Researcher: How does an antibody grip a mostly helical surface crowded with long, charged side chains, where burying a charge without a partner is costly? The target is a cation transporter from Clostridium, possibly just one domain of it.

Target sequence: MNNEEKLELVLEGLNCAGCSAKIEDRVNKLEDVESASINFANKVLTIKFRNLNKKNIIMKDTRSIVNKLEPHVKVLERQKT

Starting antibody Fv: VH: EVQLVQSGAEVKKPGASVKVSCKASGYNITKGWMYWVRQAPGQGLEWIGEISPKLDISNFNEKFKSRATLTVDTSTSTAYLELSSLRSEDTAVYYCAREYPGYYWGQGTLVTVSS VL: DIQMTQSPSSLSASVGDRVTITCKASQNIDSSLAWFQQKPGKAPKGLIYSASILQSGVPSRFSGSGSGTDFTLTISSLQPEDFATYYCQQDYGPSVTFGQGTKVEIK

The two are predicted to dock like this:
């Protein structure tokens, strides 16, 4: 997949593995997302997608999902790594 | 071609409610977010809230959260804003808008609230 | 809420001028910034989304740049039809906010 794009999001305050699984499941169901996984140990949500023009709407959808399920969790883009 | 066509102008008394419709064509209304924005005469743009039918999530400006209701009827491809307990300062043009990708706006619906 | 501050509030320019409008966010919004054009009595029209992506059907004299907190809309050669008010918008969230607008007047 030569055009695959990746977002890494730090989920600060995520402390519930069941909540992590729900977030992961809902993000995987987003139309523009190829795959999503949360590493619960380091609290990083990795999202793979193809269309860079969709990055901000994927971000908006993801922030909204996390805010609904875990209002105390902050979603931060993992830049420069 | 994406089009958003809104219902006609409304005149209301204080304390009443208004329901503005926004019919979408040229795309699947369940995709992305439908935004509701208003503009009082001579003023800038003010976000009221937004709804994603697919996510079953609505977000609101706190100013409107207690009085605003957002719904989408997917069978008619129509989004609705209902604003209750109207006051004279609610007089504005109300817009629906969507992003997916880019932004497309309805033509606006003038709501006049007068005593 | 994330405040969006536009500069200038208004400007006058001649046809052919390069016009620059800035928008500053009170905190980092990455690239979650859009620009809109509104003419009197009309609905806003999308120009730029994701800070720099030109919306389909918008003339190439419009461009957007920036990320984080500082954003710029540029009209490379102002045309008579560009007389309008311009707004920036963030949807980084959780709320959506607009700049106060910049009125562009043609001399």
């Amino acid at each position: 997949m030569n055009n695959e794009e990746k977002l890494e999001l730090v989920l600060e305050g995520l402390n519930c593995a069941g909540c992590s699984a729900k977030i992961e499941d809902r993000v995987n169901k987003l139309e523009d997302v190829e795959s999503a996984s949360i590493n619960f140990a380091n609290k990083v949500l990795t999202i793979k997608f193809r269309n860079l023009n969709k990055k901000n709407i994927i971000m908006k959808d993801t922030r909204s999902i996390v805010n609904k399920l875990e209002p105390h969790v902050k979603v931060l883009e993992r830049q420069k790594t | 071609e994406v089009q958003l066509v809104q219902s006609g102008a409304e005149v209301k008394k204080p304390g009443a409610s208004v329901k503005v419709s926004c019919k979408a064509s040229g795309y699947n209304i369940t995709k992305g977010w439908m935004y509701w924005v208003r503009q009082a005469p001579g003023q800038g743009l003010e976000w009221i809230g937004e709804i994603s039918p697919k996510l079953d999530i609505s977000n609101f400006n706190e100013k409107f959260k207690s009085r605003a209701t957002l719904t989408v009827d997917t069978s008619t491809s129509t989004a609705y804003l209902e604003l209750s307990s109207l006051r004279s300062e609610d007089t504005a043009v109300y817009y629906c808008a969507r992003e997916y990708p880019g932004y497309y706006w309805g033509q606006g619906t003038l709501v006049t609230v007068s005593s | 809420d994330i405040q969006m501050t536009q500069s200038p509030s208004s400007l006058s320019a001649s046809v052919g001028d390069r016009v620059t409008i800035t928008c500053k966010a009170s905190q980092n919004i990455d690239s979650s910034l859009a620009w809109f054009q509104q003419k009197p009595g009309k609905a806003p029209k999308g120009l730029i989304y994701s800070a720099s992506i030109l919306q389909s059907g918008v003339p190439s004299r419009f461009s957007g740049s920036g990320s984080g907190t500082d954003f710029t809309l540029t009209i490379s050669s102002l045309q008579p039809e560009d007389f309008a008010t311009y707004y920036c918008q963030q949807d980084y969230g959780p709320s959506v906010t607009f700049g106060q607008g910049t009125k562009v007047e043609i001399k």

Modeller: It needs to pair up polar groups while fitting against the hydrocarbon parts of those side chains. All structures and binding effects here are computed predictions, not experimental findings. Numbering runs sequentially along each chain.

Researcher: The first step is heavy Y100N, in CDR-H3. Tyr100 hydrogen-bonds to target Asp32 and Lys54 and rests against target Ile57. What happens?

Modeller: Predicted affinity holds about level, so the starting design remains the current lead. Asn100 keeps no lasting contact, which suggests the tyrosine's interactions add little overall.

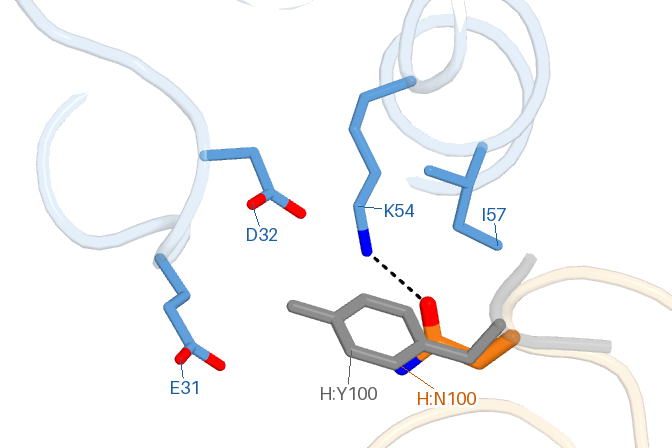
Heavy Y100N near target Asp32, Lys54 and Ile57, with the old side chain gray, the new one orange and target residues blue. Here and below, any dashes link polar atoms that lie close in one sampled model; the text goes by what most predictions agree on, which may be fewer bonds.

Researcher: What about heavy Y100F, which keeps the ring but drops the hydroxyl?

Modeller: It is about equal by the score and is not kept. Phe100 also has no stable hold on the target, so the hydroxyl appears dispensable.

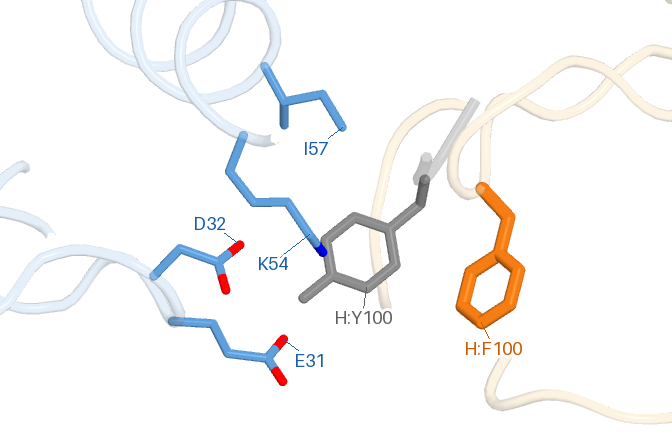
Heavy Y100F with target Asp32, Lys54 and Ile57.

Researcher: Heavy W33Q changes a CDR-H1 tryptophan that lies against target Lys60 and Ser64 and hydrogen-bonds to target Asp61.

Modeller: Predicted affinity falls sharply, and we keep tryptophan. The variant has no reliable modelled placement, so its contacts cannot be read. Glutamine can donate a hydrogen bond, but probably cannot replace a broad, rigid ring against the helix.

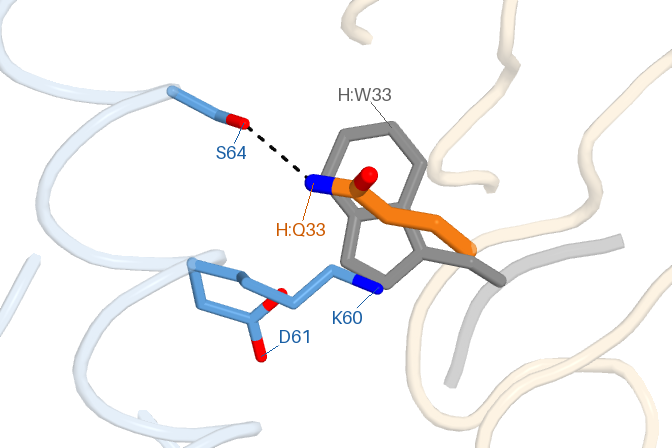
Heavy W33Q with target Lys60, Asp61 and Ser64.

Researcher: And heavy Y100S, a small side chain where tyrosine reaches target Asp32, Lys54 and Ile57?

Modeller: It is neither a better nor a poorer predicted binder, and the current lead stands. Ser100 makes no persistent contact, so bulk seems unnecessary here too.

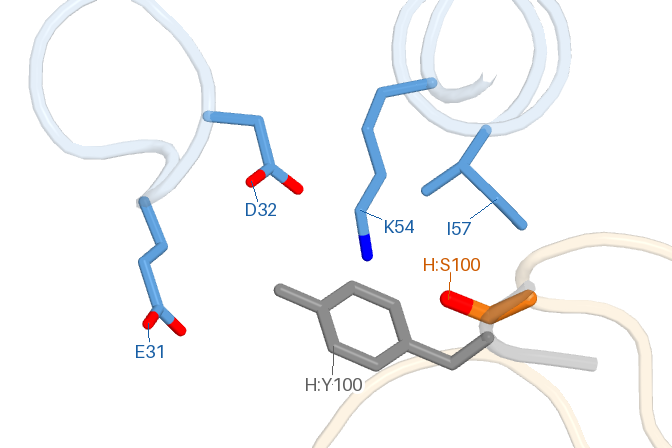
Heavy Y100S with target Asp32, Lys54 and Ile57.

Researcher: In CDR-H2, heavy Ile57 nestles against target Ser64, Ile65 and Lys68. How does heavy I57F fare?

Modeller: It is a much poorer predicted binder and is dropped. Phe57 touches only target Ser64. Hydrogen bonds also disappear from light Ser31 to target Asn56 and from light Tyr92 to target Arg63. The ring may fit badly enough to shift the whole antibody.

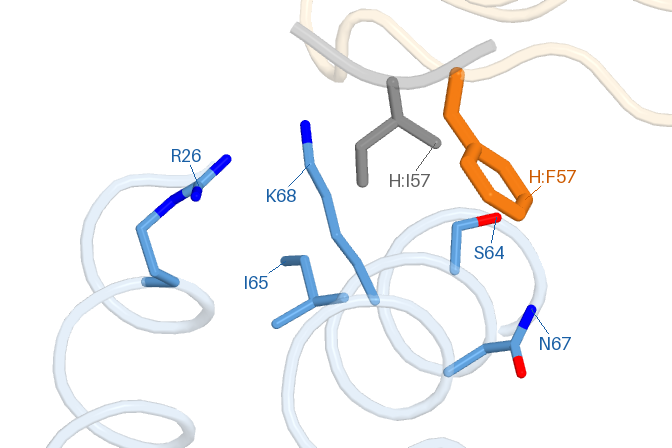
Heavy I57F with target Ser64, Ile65 and Lys68.

Researcher: Heavy I57L puts an isomer against those same target residues.

Modeller: That is inferior by the score, so isoleucine stays. Leu57 reaches target Ser64 and Lys68 but misses Ile65, and heavy Asp56 loses its backbone hydrogen bond to target Lys68. The position of the branch seems to matter, beyond hydrophobicity alone.

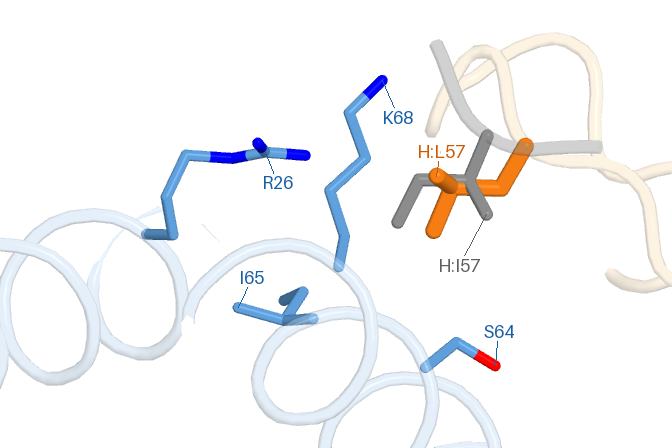
Heavy I57L with target Ser64, Ile65 and Lys68.

Researcher: Light Ser50, in CDR-L2, hydrogen-bonds to target Asn56. What does light S50P do?

Modeller: Predicted affinity barely moves, and the change is not adopted. Pro50 leans on target Asn56 instead. Light Ser31 loses its backbone bond to that asparagine and light Ile53 leaves target Asn53, while light Tyr92 gains a hydrogen bond to the backbone of target Val75. These shifts may offset each other.

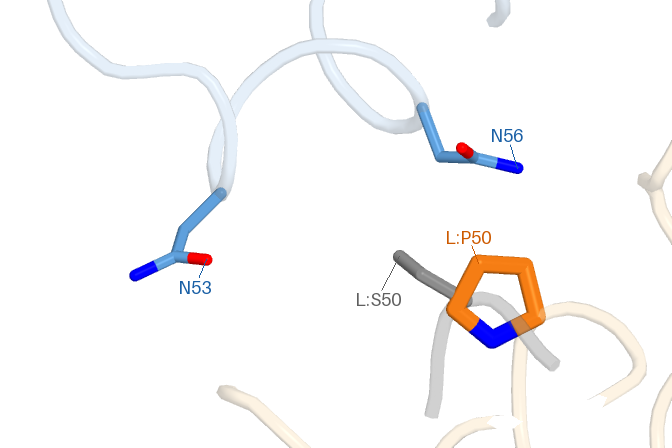
Light S50P with target Asn53 and Asn56.

Researcher: Heavy K31H replaces a CDR-H1 lysine that lies against target Glu31 and forms a salt bridge with it.

Modeller: The two designs are comparable by the score, so lysine stays. His31 hydrogen-bonds to the same glutamate, apparently an adequate substitute. Heavy Glu99 settles against target Ile57, and light Ile53 loses touch with target Asn53.

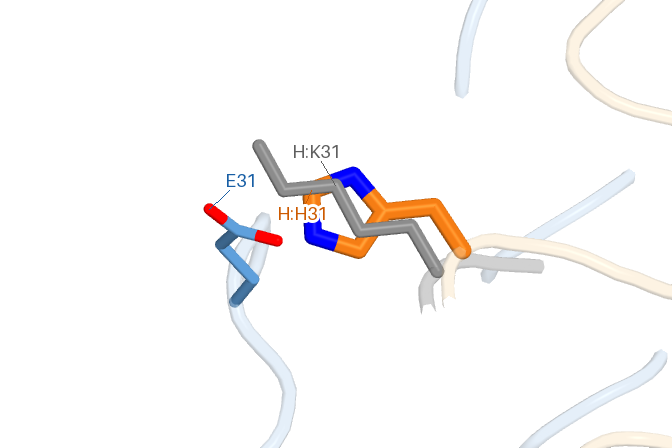
Heavy K31H with target Glu31.

Researcher: Light Asp30, in CDR-L1, has a salt bridge to target Arg63 and sits close to target Glu77. What comes of light D30S?

Modeller: Predicted affinity rises, and this becomes the current lead. Ser30 hydrogen-bonds to target Glu77, while light Tyr92 gives up its hydrogen bond to target Arg63 and gains contact with target Met59. Replacing repulsion between acids with a hydrogen bond probably outweighs the lost salt bridge.

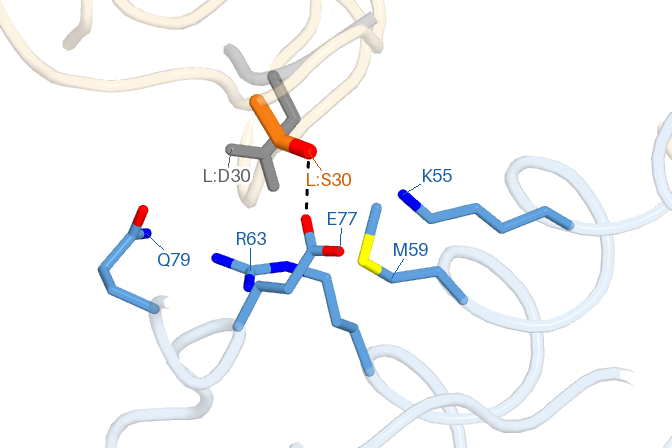
Light D30S with target Met59, Arg63 and Glu77.

Researcher: On that background, light D91T changes a CDR-L3 aspartate that only grazes target Lys60.

Modeller: Predicted affinity is essentially unchanged, and aspartate stays. Thr91 finds no regular partner, though heavy Glu99 comes against target Ile57. The original contact was probably too marginal to matter.

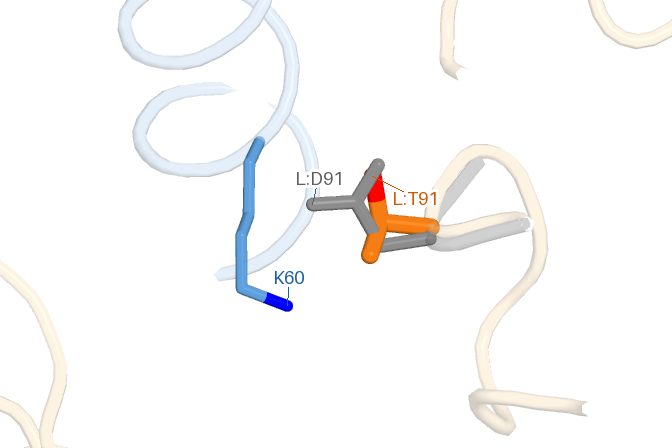
Light D91T with target Lys60.

Researcher: Nearby, light Gly93 just brushes target Arg63. What about light G93Q?

Modeller: It is an equivalent predicted binder and is not carried forward. Gln93 likewise scarcely meets the arginine, so the added side chain seems to contribute little. Light Tyr92 regains its hydrogen bond to target Arg63 without evident benefit.

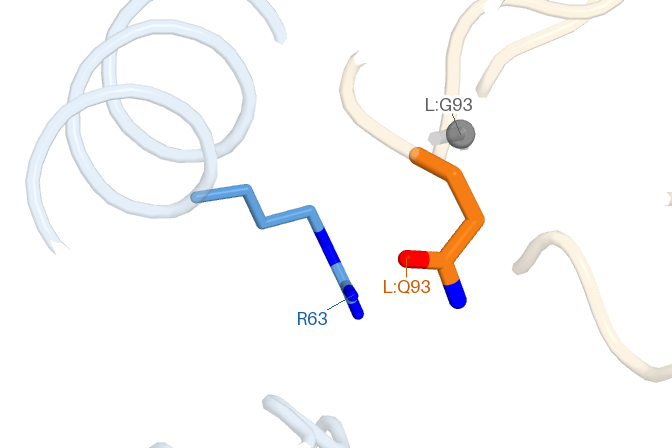
Light G93Q with target Arg63.

Researcher: Light S50Y puts a large ring where serine hydrogen-bonds to target Asn56.

Modeller: Predicted affinity falls, so serine remains. Yet Tyr50 lies against target Lys55 and Asn56 and hydrogen-bonds to the lysine, and heavy Glu99 gains a bond to target Asn56. The contacts do not explain the loss. Since proline was tolerated, this spot may prefer a compact residue.

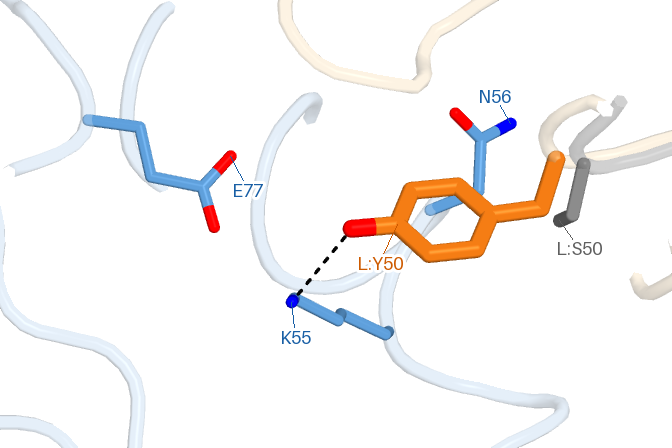
Light S50Y with target Lys55 and Asn56.

Researcher: Heavy Leu55, in CDR-H2, rests on target Asp61 and makes a backbone hydrogen bond to target Arg26. How does heavy L55F compare?

Modeller: It is far inferior by the score and is discarded. No trustworthy bound arrangement emerges. One possibility is that the wider, stiffer ring keeps this loop from seating against the target.

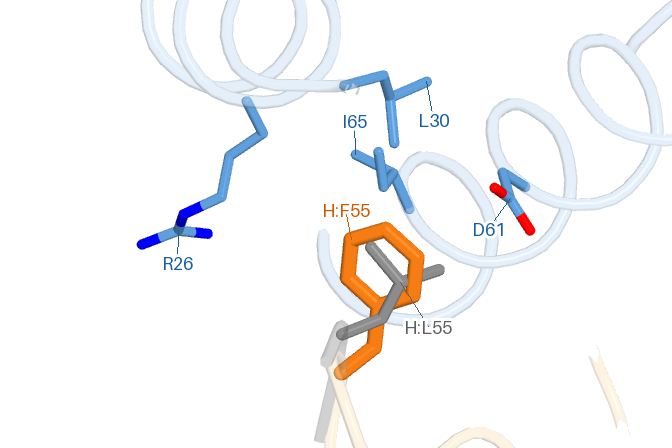
Heavy L55F with target Arg26 and Asp61.

Researcher: In the current lead, heavy Tyr100 sits against target Lys54. What does heavy Y100Q give?

Modeller: Much the same predicted affinity, so tyrosine stays. Gln100 only skims the lysine, and light Tyr92 recovers its bond to target Arg63. As with asparagine, phenylalanine and serine, the interface seems not to depend on this side chain.

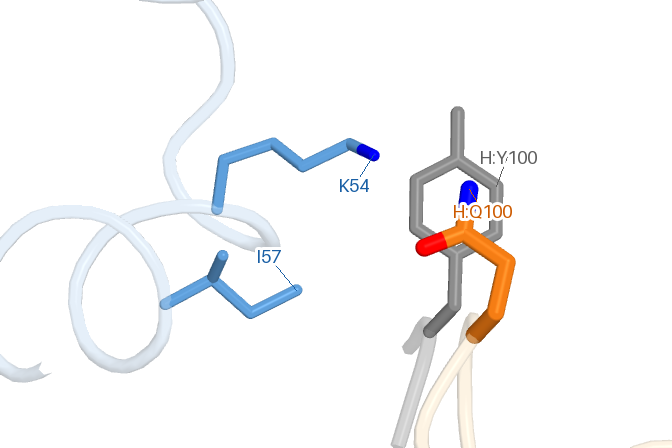
Heavy Y100Q with target Lys54 and Ile57.

Researcher: Light S50E replaces the serine bonded to target Asn56 with an acid.

Modeller: That makes a poorer predicted binder, which is set aside. Glu50 presses against target Asn56 without the hydrogen bond and forms no salt bridge to nearby target Lys55. An unpaired charge may be costly, and extra length is a plausible problem shared with tyrosine.

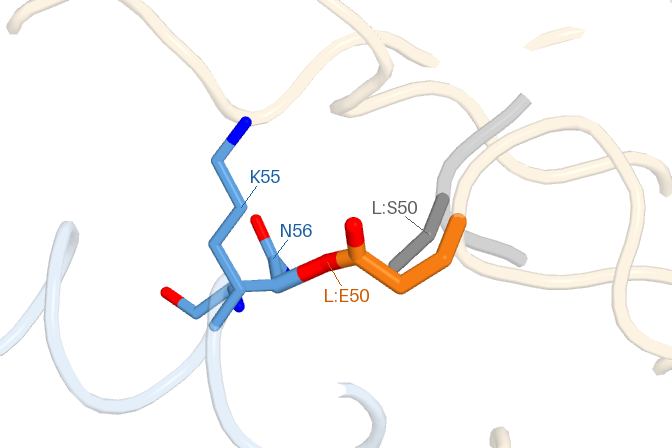
Light S50E with target Lys55 and Asn56.

Researcher: Light Ser31, in CDR-L1, hydrogen-bonds to target Asn56 through both backbone and side chain. And light S31D?

Modeller: It is on a par by the score, leaving the current lead in place. Asp31 keeps those bonds and adds a salt bridge to target Lys55. Light Tyr92 bonds to target Arg63 again, but heavy Tyr35 loses contact with target Lys60. That loss, or the cost of stripping water from the charges, may cancel the gain.

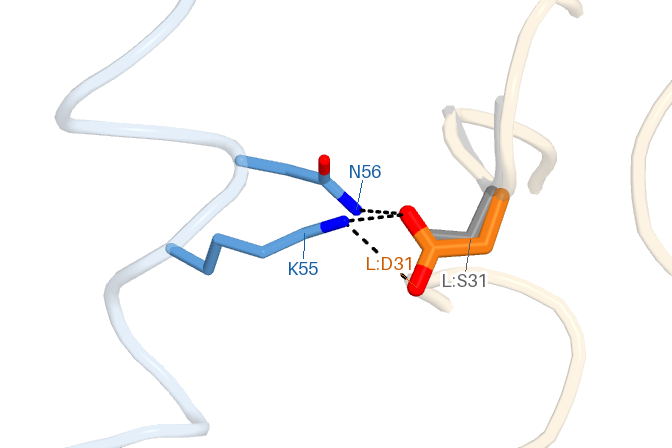
Light S31D with target Lys55 and Asn56.

Researcher: Heavy I57S puts a small polar residue where isoleucine meets target Ser64, Ile65 and Lys68.

Modeller: Predicted affinity falls, and isoleucine is retained. Ser57 hydrogen-bonds to target Ser64 but gives up the packing. The backbone bond of heavy Leu55 moves from target Arg26 to Lys68, and heavy Glu99 replaces light Ser50 as a partner of target Asn56. Like phenylalanine and leucine, serine misses target Ile65, suggesting that this nonpolar fit matters.

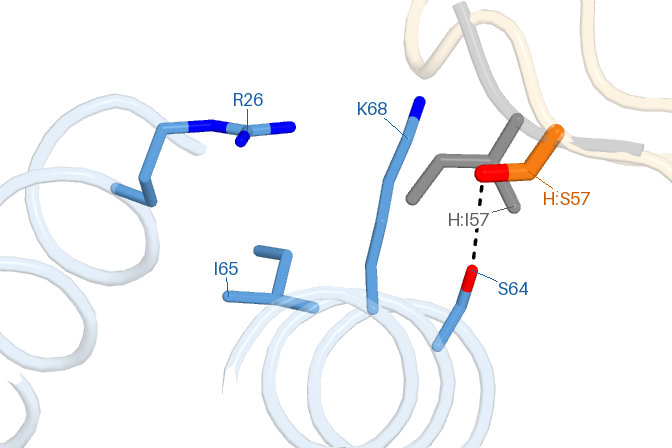
Heavy I57S with target Arg26, Ser64, Ile65 and Lys68.

Researcher: Heavy Glu99, in CDR-H3, makes only glancing contact with target Ile57 and Lys60. What happens with heavy E99Y?

Modeller: It is a better predicted binder and becomes the current lead. Tyr99 packs against both residues. The ring probably covers the isoleucine and the lysine's hydrocarbon stem better than a carboxylate can, while heavy Glu50 still pairs with the lysine's charge.

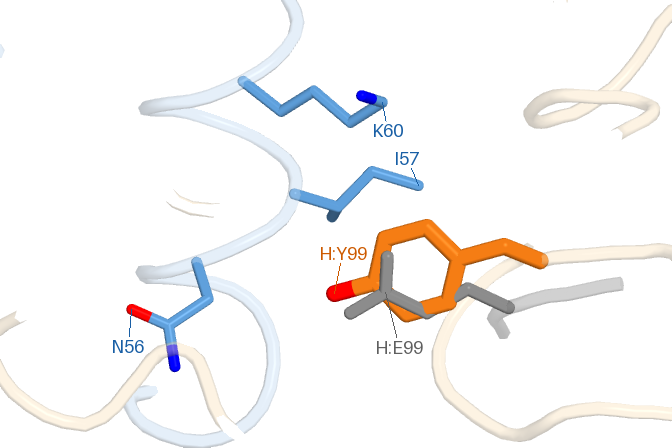
Heavy E99Y with target Asn56, Ile57 and Lys60.

Researcher: Which design is best overall?

Modeller: The one carrying light D30S + heavy E99Y. It is a far better predicted binder than the start, and its interface is modelled with confidence.

Final sequence: VH: EVQLVQSGAEVKKPGASVKVSCKASGYNITKGWMYWVRQAPGQGLEWIGEISPKLDISNFNEKFKSRATLTVDTSTSTAYLELSSLRSEDTAVYYCARYYPGYYWGQGTLVTVSS VL: DIQMTQSPSSLSASVGDRVTITCKASQNISSSLAWFQQKPGKAPKGLIYSASILQSGVPSRFSGSGSGTDFTLTISSLQPEDFATYYCQQDYGPSVTFGQGTKVEIK

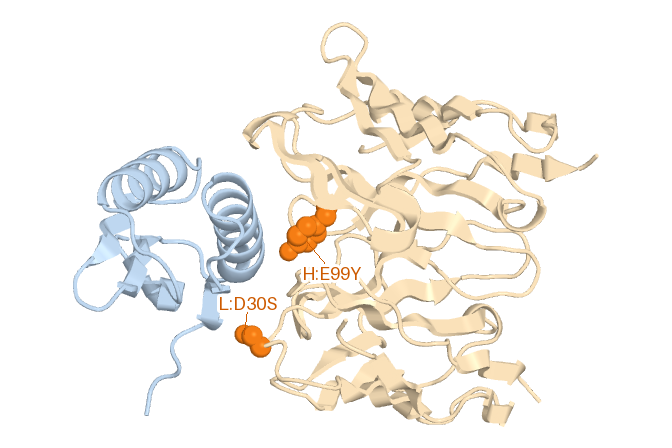
The final complex, with the target pale blue, the antibody pale orange and the side chains changed by light D30S + heavy E99Y as orange spheres.

Researcher: What does this target want from a binder?

Modeller: The predictions favor a close fit along the target helix bearing Ile57, Lys60, Asp61, Ser64 and Ile65. That means tryptophan at heavy 33, tyrosine at heavy 99, leucine at heavy 55 and isoleucine at heavy 57. Heavy Tyr35 and Glu50 also engage target Lys60, though neither was varied.

On the light chain, they favor a neutral hydrogen-bonding residue such as Ser30 facing target Glu77, and a compact residue at light 50 beside target Asn56. Heavy 100 accepts varied side chains, while heavy 31 and light 31, 91 and 93 each tolerate the substitution tried.

The predictions argue against an acid at light 30, long side chains at light 50, phenylalanine at heavy 55 or 57, and giving up the ring of heavy Trp33. Added contacts alone do not ensure higher predicted affinity; this surface seems to reward the right shape and the absence of like-charge repulsion.